Side-chain edits in a minibinder against Klebsiella pneumoniae EIIB

A loop methionine, surrounded by side chains from several binder helices, marks the site on the target, the PTS transporter subunit EIIB of Klebsiella pneumoniae. All structures and binding outcomes here are computed predictions, with no experiment behind them.

Target sequence: MNYNEIAEKIIHEVGGAKNIDNVYNCMTRLRFELKNESLANDEKIKSISGVTGIVRQGGAVSINHW

Starting 90-residue binder: MTFAEFHREFMGDNYRFMRIFRRVARRLGLPTGVRFTYRRLLEDAEIMGRRSPEIRELFLALVRANFPDENLDETYSPDNYYPEDEDDDD

Predicted structure:
Amino acid sequence: MNYNEIAEKIIHEVGGAKNIDNVYNCMTRLRFELKNESLANDEKIKSISGVTGIVRQGGAVSINHW
Amino acid sequence: MTFAEFHREFMGDNYRFMRIFRRVARRLGLPTGVRFTYRRLLEDAEIMGRRSPEIRELFLALVRANFPDENLDETYSPDNYYPEDEDDDD
């Protein structure tokens, strides 16, 4: 298990640092405000170790990791 | 008890991941933070309950203590949530 690698993969699969306006956590989730939400591939993100789900809400992408 | 103390005590693996994620994001220059909304904390309680009803009950007690007005859109942004990763903010 390598949390650094998981973190880097999540950032890459949401479109990379250039695509991220803001990211913050809500206890169990990471919430991303993205410039282009189409760059986030749901299936690839869900395949990342420890990711339990992905939700899209009004211009934000929430990734569950627990 | 604070939200950070709860996070470390009862969800230590997730706390460790989130701390590492923040470090990676900061190295890449991303704006990062911790921001809780009452609505989102209630959602987190449901997620916790799927794995441990006891943790859900403890978490809800903490949430109610910090959000007495029960305003779903009220936000809380704790300072120094990950103290072991922050030396000084110069």

The binder's second helix lies against a hydrophobic patch, its short strand pairs with the target backbone, and its third helix meets the loop carrying that methionine, target Met27. Residues belong to the binder unless marked as the target's.

The first variant has glutamine in place of Asn14, which touches target Thr28 and hydrogen-bonds to the target His65 backbone, and isoleucine in place of Val34, which touches target Asn25. It is predicted to bind about as tightly as the start, which remains the running best. Gln14 bonds to the target Met27 backbone instead, perhaps an even trade.

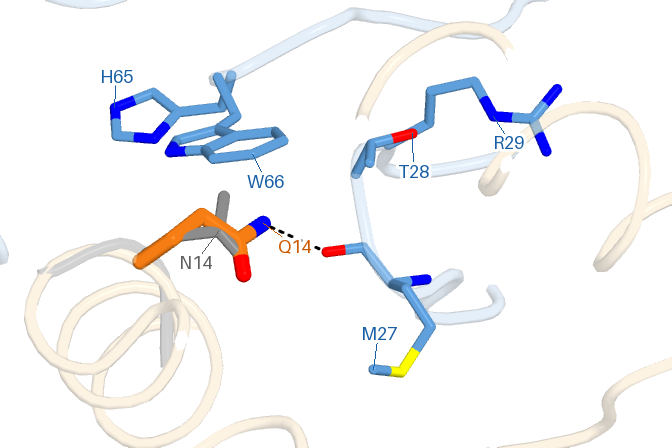
Glutamine (orange) in place of Asn14 (gray), with target Met27, Thr28, His65 and Trp66 (blue). Only one of the repeated predictions is pictured each time, with dashes for its possible hydrogen bonds; the text counts only contacts that most of the models share.

The next variant has glutamate in place of Arg16, asparagine in place of Phe17, isoleucine in place of Ala25 and lysine in place of Arg35. Phe17 contacts target Tyr3, Ile6, Ala7, Leu30 and His65; the arginines meet target Tyr3 and Tyr24, and Ala25 grazes target Ile11. Given these edits, the binder is expected to bind far worse. No reliable pose emerges, plausibly because small, polar asparagine cannot cover the hydrophobic patch.

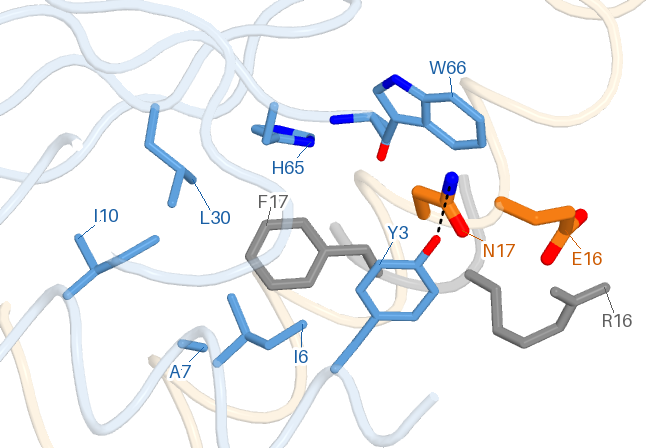
Asparagine in place of Phe17 and glutamate in place of Arg16, with target Tyr3, Ile6 and Leu30.

Phe21 sits in a pocket of target Ala7, Ile11, Val23, Leu30 and Phe32. Leucine in its place comes with threonine in place of Val24, glutamate in place of Met48 and phenylalanine in place of Tyr82, residues that meet target Asn4 and Ala7, Met27, and Asn25, respectively. According to the model, binding decreases sharply. The placement is uncertain; an underfilled pocket or a charge beside target Met27 could be responsible.

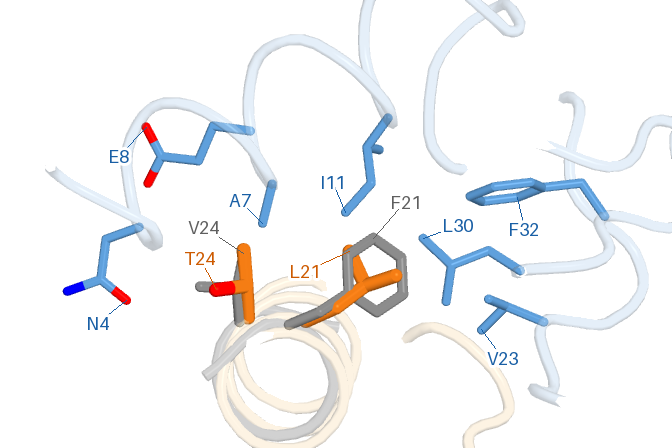
Leucine in place of Phe21 and threonine in place of Val24, with target Ala7, Ile11 and Phe32.

Methionine in place of Phe17, on the hydrophobic patch, is paired with phenylalanine in place of Tyr81, which grazes target Met27. Once they are introduced, the predicted interaction weakens. Phe81 rests against target Met27, but Met17 lacks the contact with target Leu30, suggesting that a flexible chain fills this space less well than the ring.

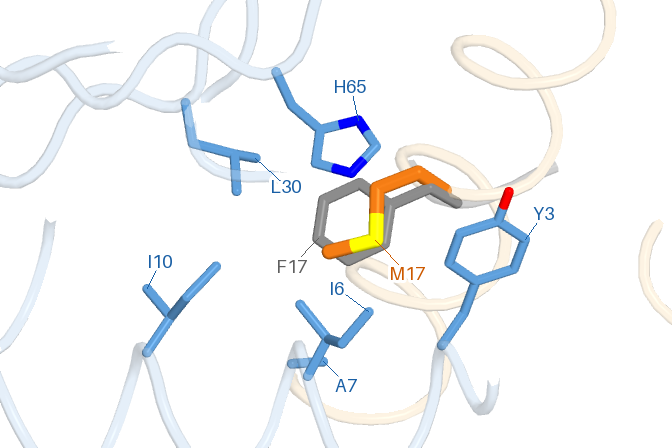
Methionine in place of Phe17, with target Tyr3, Ile6, Leu30 and His65.

Asparagine in place of Phe36, which covers target Cys26 and Met27, accompanies alanine in place of Ile47, which touches target Trp66. After these edits, the binder is expected to bind as before, and neither is kept. Asn36 retains target Cys26 and Ala47 meets target Thr28, so the larger side chains appear dispensable.

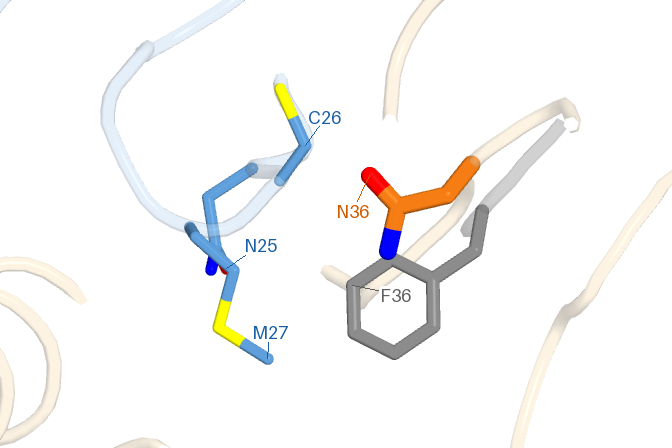
Asparagine in place of Phe36, with target Asn25, Cys26 and Met27.

Tyrosine in place of Phe17, on the patch, comes with histidine in place of Pro31, a loop residue whose backbone bonds to target Val23. This variant is predicted to bind more tightly and becomes the running best. Tyr17 keeps the ring's contacts except target Ala7, His31 keeps the backbone bond, and Arg35 gains a salt bridge to target Glu33. Either edit could account for the gain.

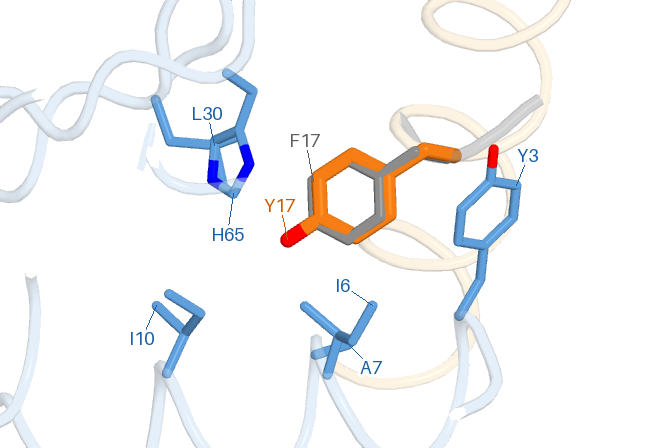
Tyrosine in place of Phe17, with target Tyr3, Ile6, Leu30 and His65.

The next variant has tryptophan in place of both Phe21, in the pocket, and Phe59, which meets target Met27 from the fourth helix. With these edits, it is expected to bind far worse. Both new rings keep the old partners, so the contacts explain little, although Leu28 loses target Ile11, possibly through crowding.

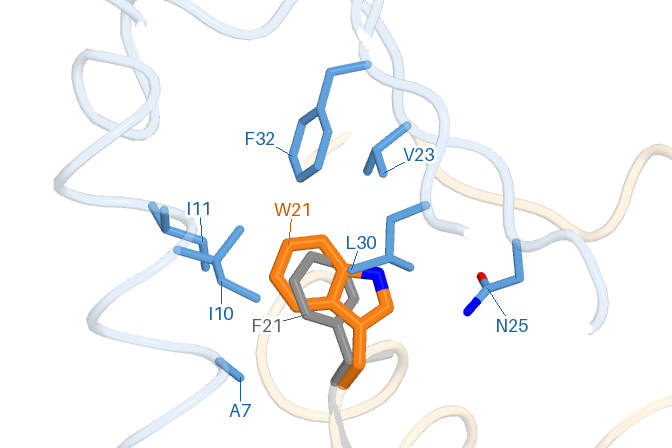
Tryptophan in place of Phe21, with target Ile10, Ile11, Val23 and Phe32.

Tyrosine in place of the pocket residue Phe21 is combined with serine in place of Val34, which now only brushes target Asn25. In the model, binding decreases greatly. No dependable complex forms, perhaps because burying a hydroxyl among nonpolar side chains is costly.

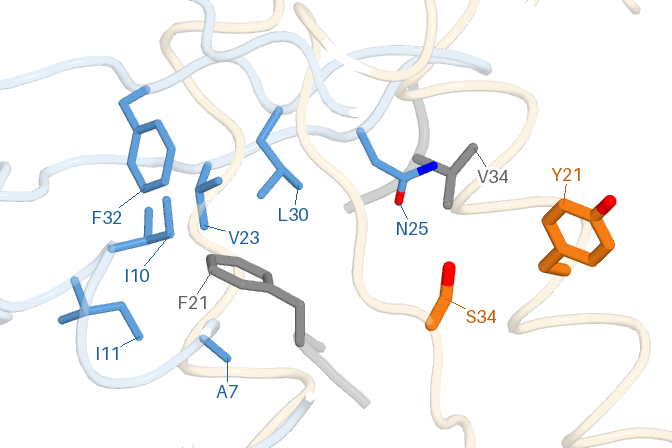
Tyrosine in place of Phe21 and serine in place of Val34, laid onto the earlier pose, with target Val23, Asn25 and Phe32.

Tyrosine in place of Phe21 returns with arginine in place of Asp44, a third-helix residue that touches target Met27, hydrogen-bonds to target Thr28 and forms a salt bridge with target Arg29. Once both are introduced, the predicted interaction weakens severely. The pose is unresolved; repulsion from target Arg29 may add to the cost of the hydroxyl.

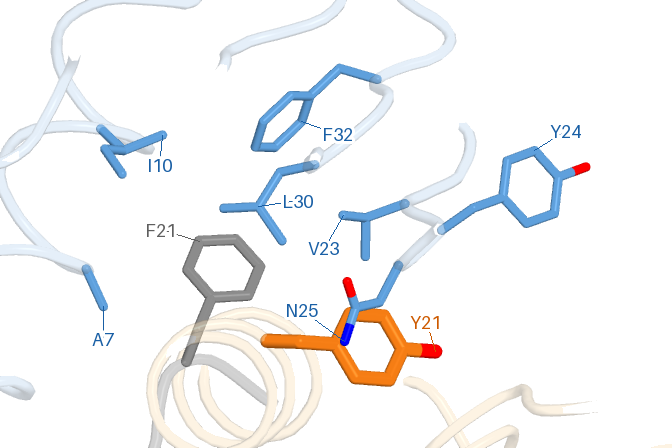
Tyrosine in place of Phe21, with target Ala7, Val23, Leu30 and Phe32.

Arginine in place of Tyr17, which lies against target Tyr3, Ile6, Leu30 and His65, joins methionine in place of the salt-bridging Asp44. This variant is predicted to bind less tightly than the running best. Arg17 bonds to the target Trp66 backbone but leaves target Ile6 and Leu30, while Met44 touches target Cys26 and Met27 without polar bonds. Both losses plausibly contribute.

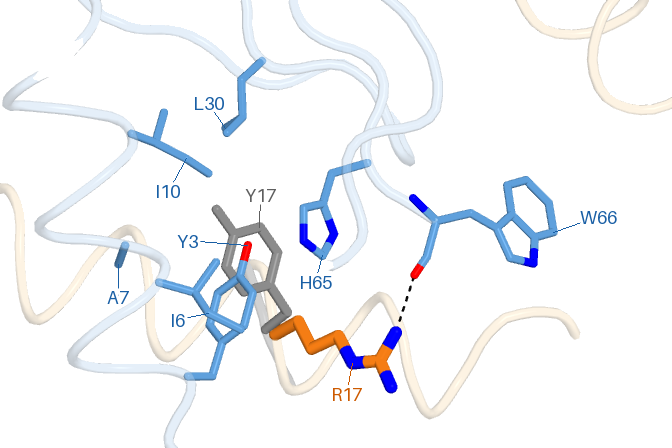
Arginine in place of Tyr17, with target Tyr3, Leu30, His65 and Trp66.

Proline in place of Asn14 and isoleucine in place of Arg51 alter neighbors of target Trp66. They come with lysine in place of Arg35, the partner of target Tyr24 and Glu33, and glutamate in place of Arg50, which has no stable contact. So edited, the binder is expected to bind far worse. No trustworthy pose remains; proline, lacking a backbone hydrogen-bond donor, may disturb the second helix.

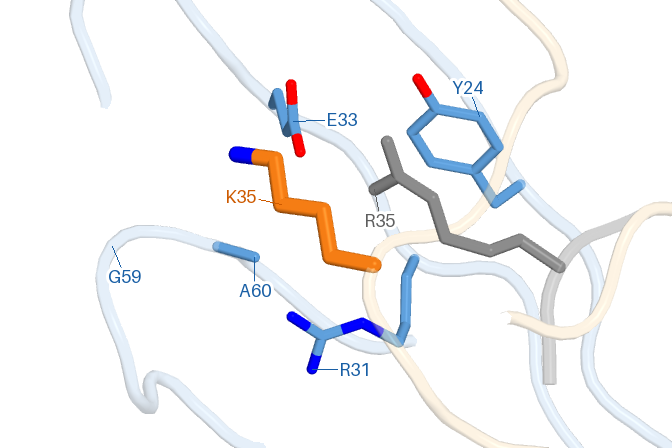
Lysine in place of Arg35, laid onto the earlier pose, with target Tyr24, Arg31 and Glu33.

Proline in place of Asp44, the partner of target Thr28 and Arg29, accompanies glutamine in place of Arg51, which lies on target Trp66. According to the model, the pair decreases binding. Pro44 retains only target Met27 and Gln51 scarcely reaches target Trp66. Lost polar bonds and strain in the third helix are both plausible causes.

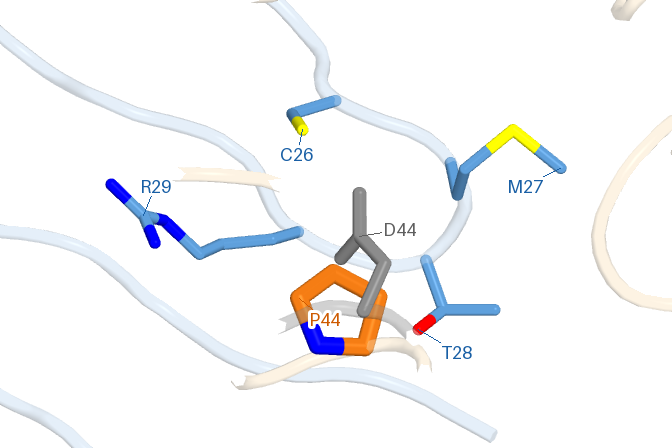
Proline in place of Asp44, with target Cys26, Met27, Thr28 and Arg29.

Histidine in place of Met11, a loop residue touching target Met27 and Trp66, is paired with aspartate in place of Arg16, which rests on target Tyr3. With both introduced, the modelled interaction weakens. His11 meets target Thr28 instead and Asp16 hardly reaches target Tyr3, suggesting that long side chains help cover the target's aromatic rings.

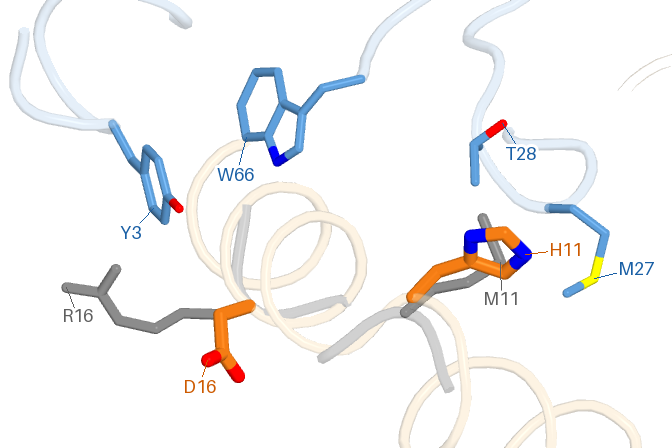
Histidine in place of Met11 and aspartate in place of Arg16, with target Tyr3, Met27, Thr28 and Trp66.

Another variant has phenylalanine in place of Tyr17 on the patch, asparagine in place of Arg51 beside target Trp66, and lysine in place of both the noncontacting Ala4 and Arg35, which bonds to target Tyr24 and Glu33. After these edits, the binder is predicted to bind more loosely. Phe17 regains target Ala7, but Lys35 makes neither polar bond and Asn51 loses contact, so the decline cannot be assigned to the missing hydroxyl alone.

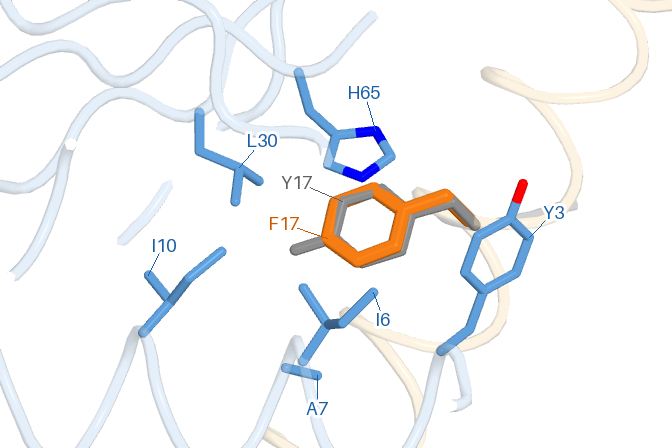
Phenylalanine in place of Tyr17, with target Tyr3, Ala7, Leu30 and His65.

Asparagine in place of Phe10, in the first helix, and serine in place of Leu41, in the third, change residues that only graze target Trp66 and Met27, respectively. This variant is predicted to bind more tightly, and both edits are carried forward. Neither new side chain engages the target appreciably; Phe3 gains target Met27, while Arg35 loses its salt bridge. The helices may settle differently, but the contacts offer no clear explanation.

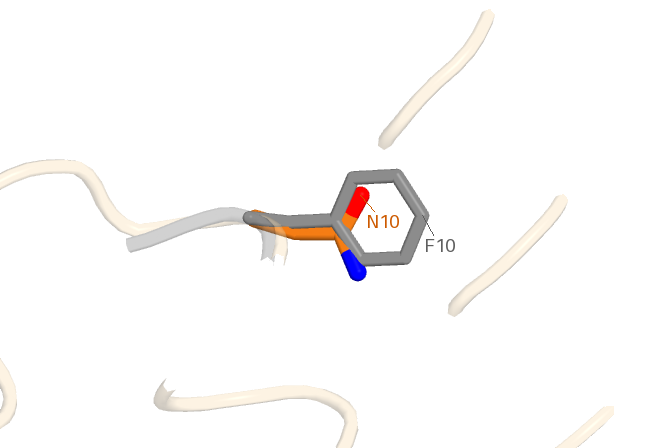
Asparagine in place of Phe10, with no target residue near enough to be drawn.

Arginine in place of His7 and tyrosine in place of Phe59 both alter side chains pressed against target Met27. Given this pair, the binder is expected to bind far worse. The pose shifts: Tyr59 still meets target Met27, but Arg7 only skims it, Phe3 loses it, and Tyr17 leaves target Leu30. A long, charged side chain may be a poor neighbor for the methionine.

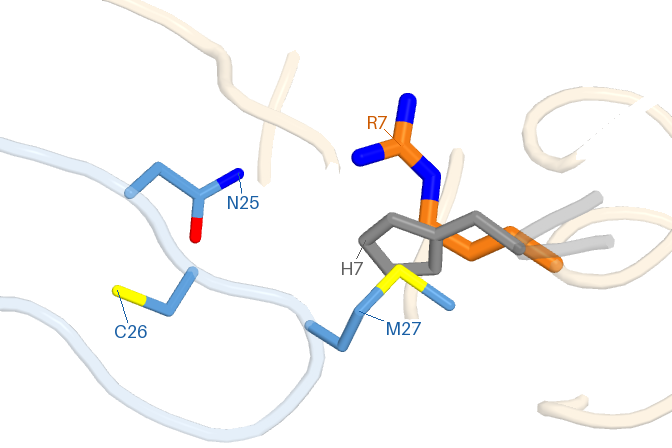
Arginine in place of His7, with target Asn25, Cys26 and Met27.

The next variant has leucine in place of Phe6, glycine in place of Asp13, tryptophan in place of Tyr17 and lysine in place of Arg51. In the running best, Phe6 and Arg51 touch target Met27 and Trp66, while Asp13 and Tyr17 hydrogen-bond to target Tyr3 and His65, respectively. The model indicates a large decrease in binding. It finds no convincing pose; tryptophan may be too bulky, and glycine may loosen the helix.

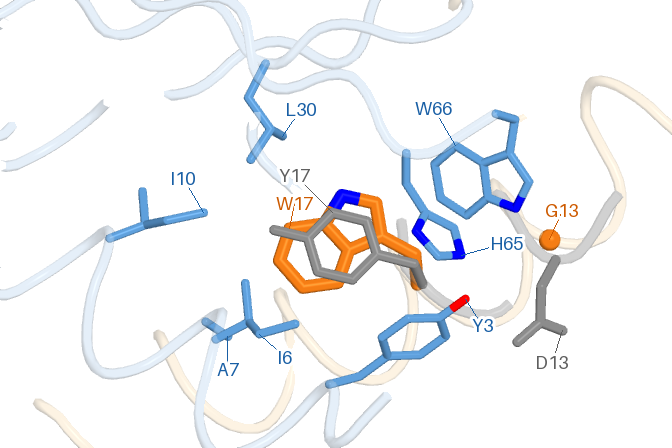
Tryptophan in place of Tyr17 and glycine in place of Asp13, with target Tyr3, Leu30 and His65.

Valine in place of Leu28, which touches target Ile11, comes with tyrosine in place of Phe59 beside target Met27, proline in place of the noncontacting loop residue Glu70, and phenylalanine in place of Tyr82, which hydrogen-bonds to target Asn25. After these edits, the binder is predicted to bind more tightly, and all are kept. Val28 meets target Ala17, Tyr59 stays on target Met27, and Phe82 gives up the hydrogen bond. Asp44 gains contact with target Cys26 and a bond to the target Thr28 backbone, which may help, though no edit is isolated. Since Tyr59 is tolerated here, Arg7 is the likelier cause of that pair's earlier decline.

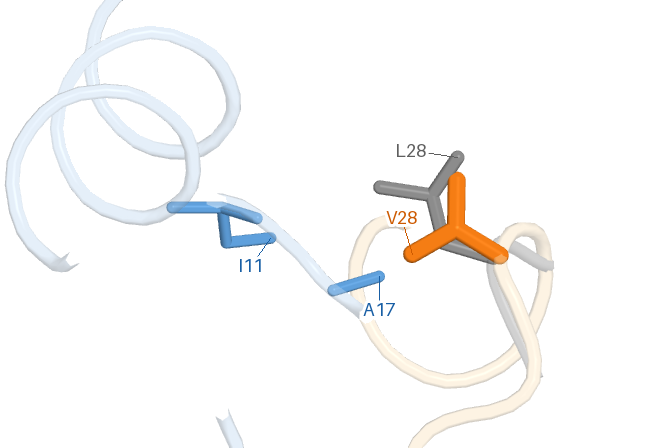
Valine in place of Leu28, with target Ile11 and Ala17.

This last variant is the overall best, with a confidently modelled interface and far better predicted binding than the start. It carries Asn10, Tyr17, Val28, His31, Ser41, Tyr59, Pro70 and Phe82.

Final sequence: MTFAEFHRENMGDNYRYMRIFRRVARRVGLHTGVRFTYRRSLEDAEIMGRRSPEIRELYLALVRANFPDPNLDETYSPDNYFPEDEDDDD

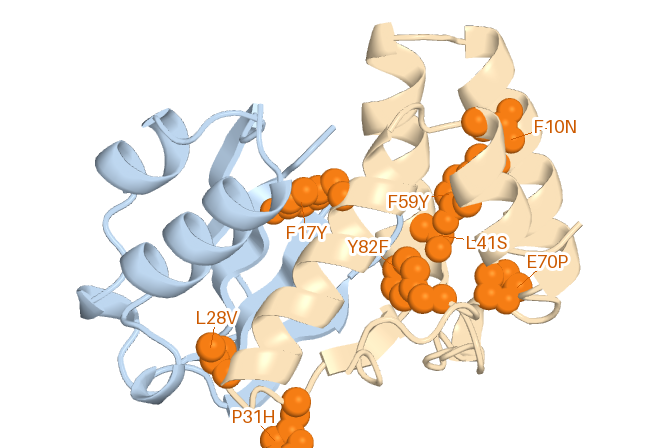
The whole final complex, with the target pale blue, the binder pale orange and side chains that differ from the start as orange spheres.

Because every variant combines edits, the preferences at single positions are inferences. The predictions favor phenylalanine at binder position 21, in the nonpolar pocket, and tyrosine or phenylalanine at 17, reaching target Leu30. They favor aspartate at 44 to pair with target Thr28 and Arg29, and largely uncharged neighbors for target Met27, including Phe3, Phe6, His7, Met11, Met48 and tyrosine or phenylalanine at 59. Every improved design also keeps backbone pairing at 31 and 33 and arginines at 16, 35 and 51 against the target's aromatic side chains, whereas bulk at 10, 36, 41 and 47 appears unnecessary. The predictions disfavor a smaller, larger or more polar residue at 21, a nonaromatic or oversized one at 17, loss of the carboxylate at 44, new charges beside target Met27, and proline within the contacting helices.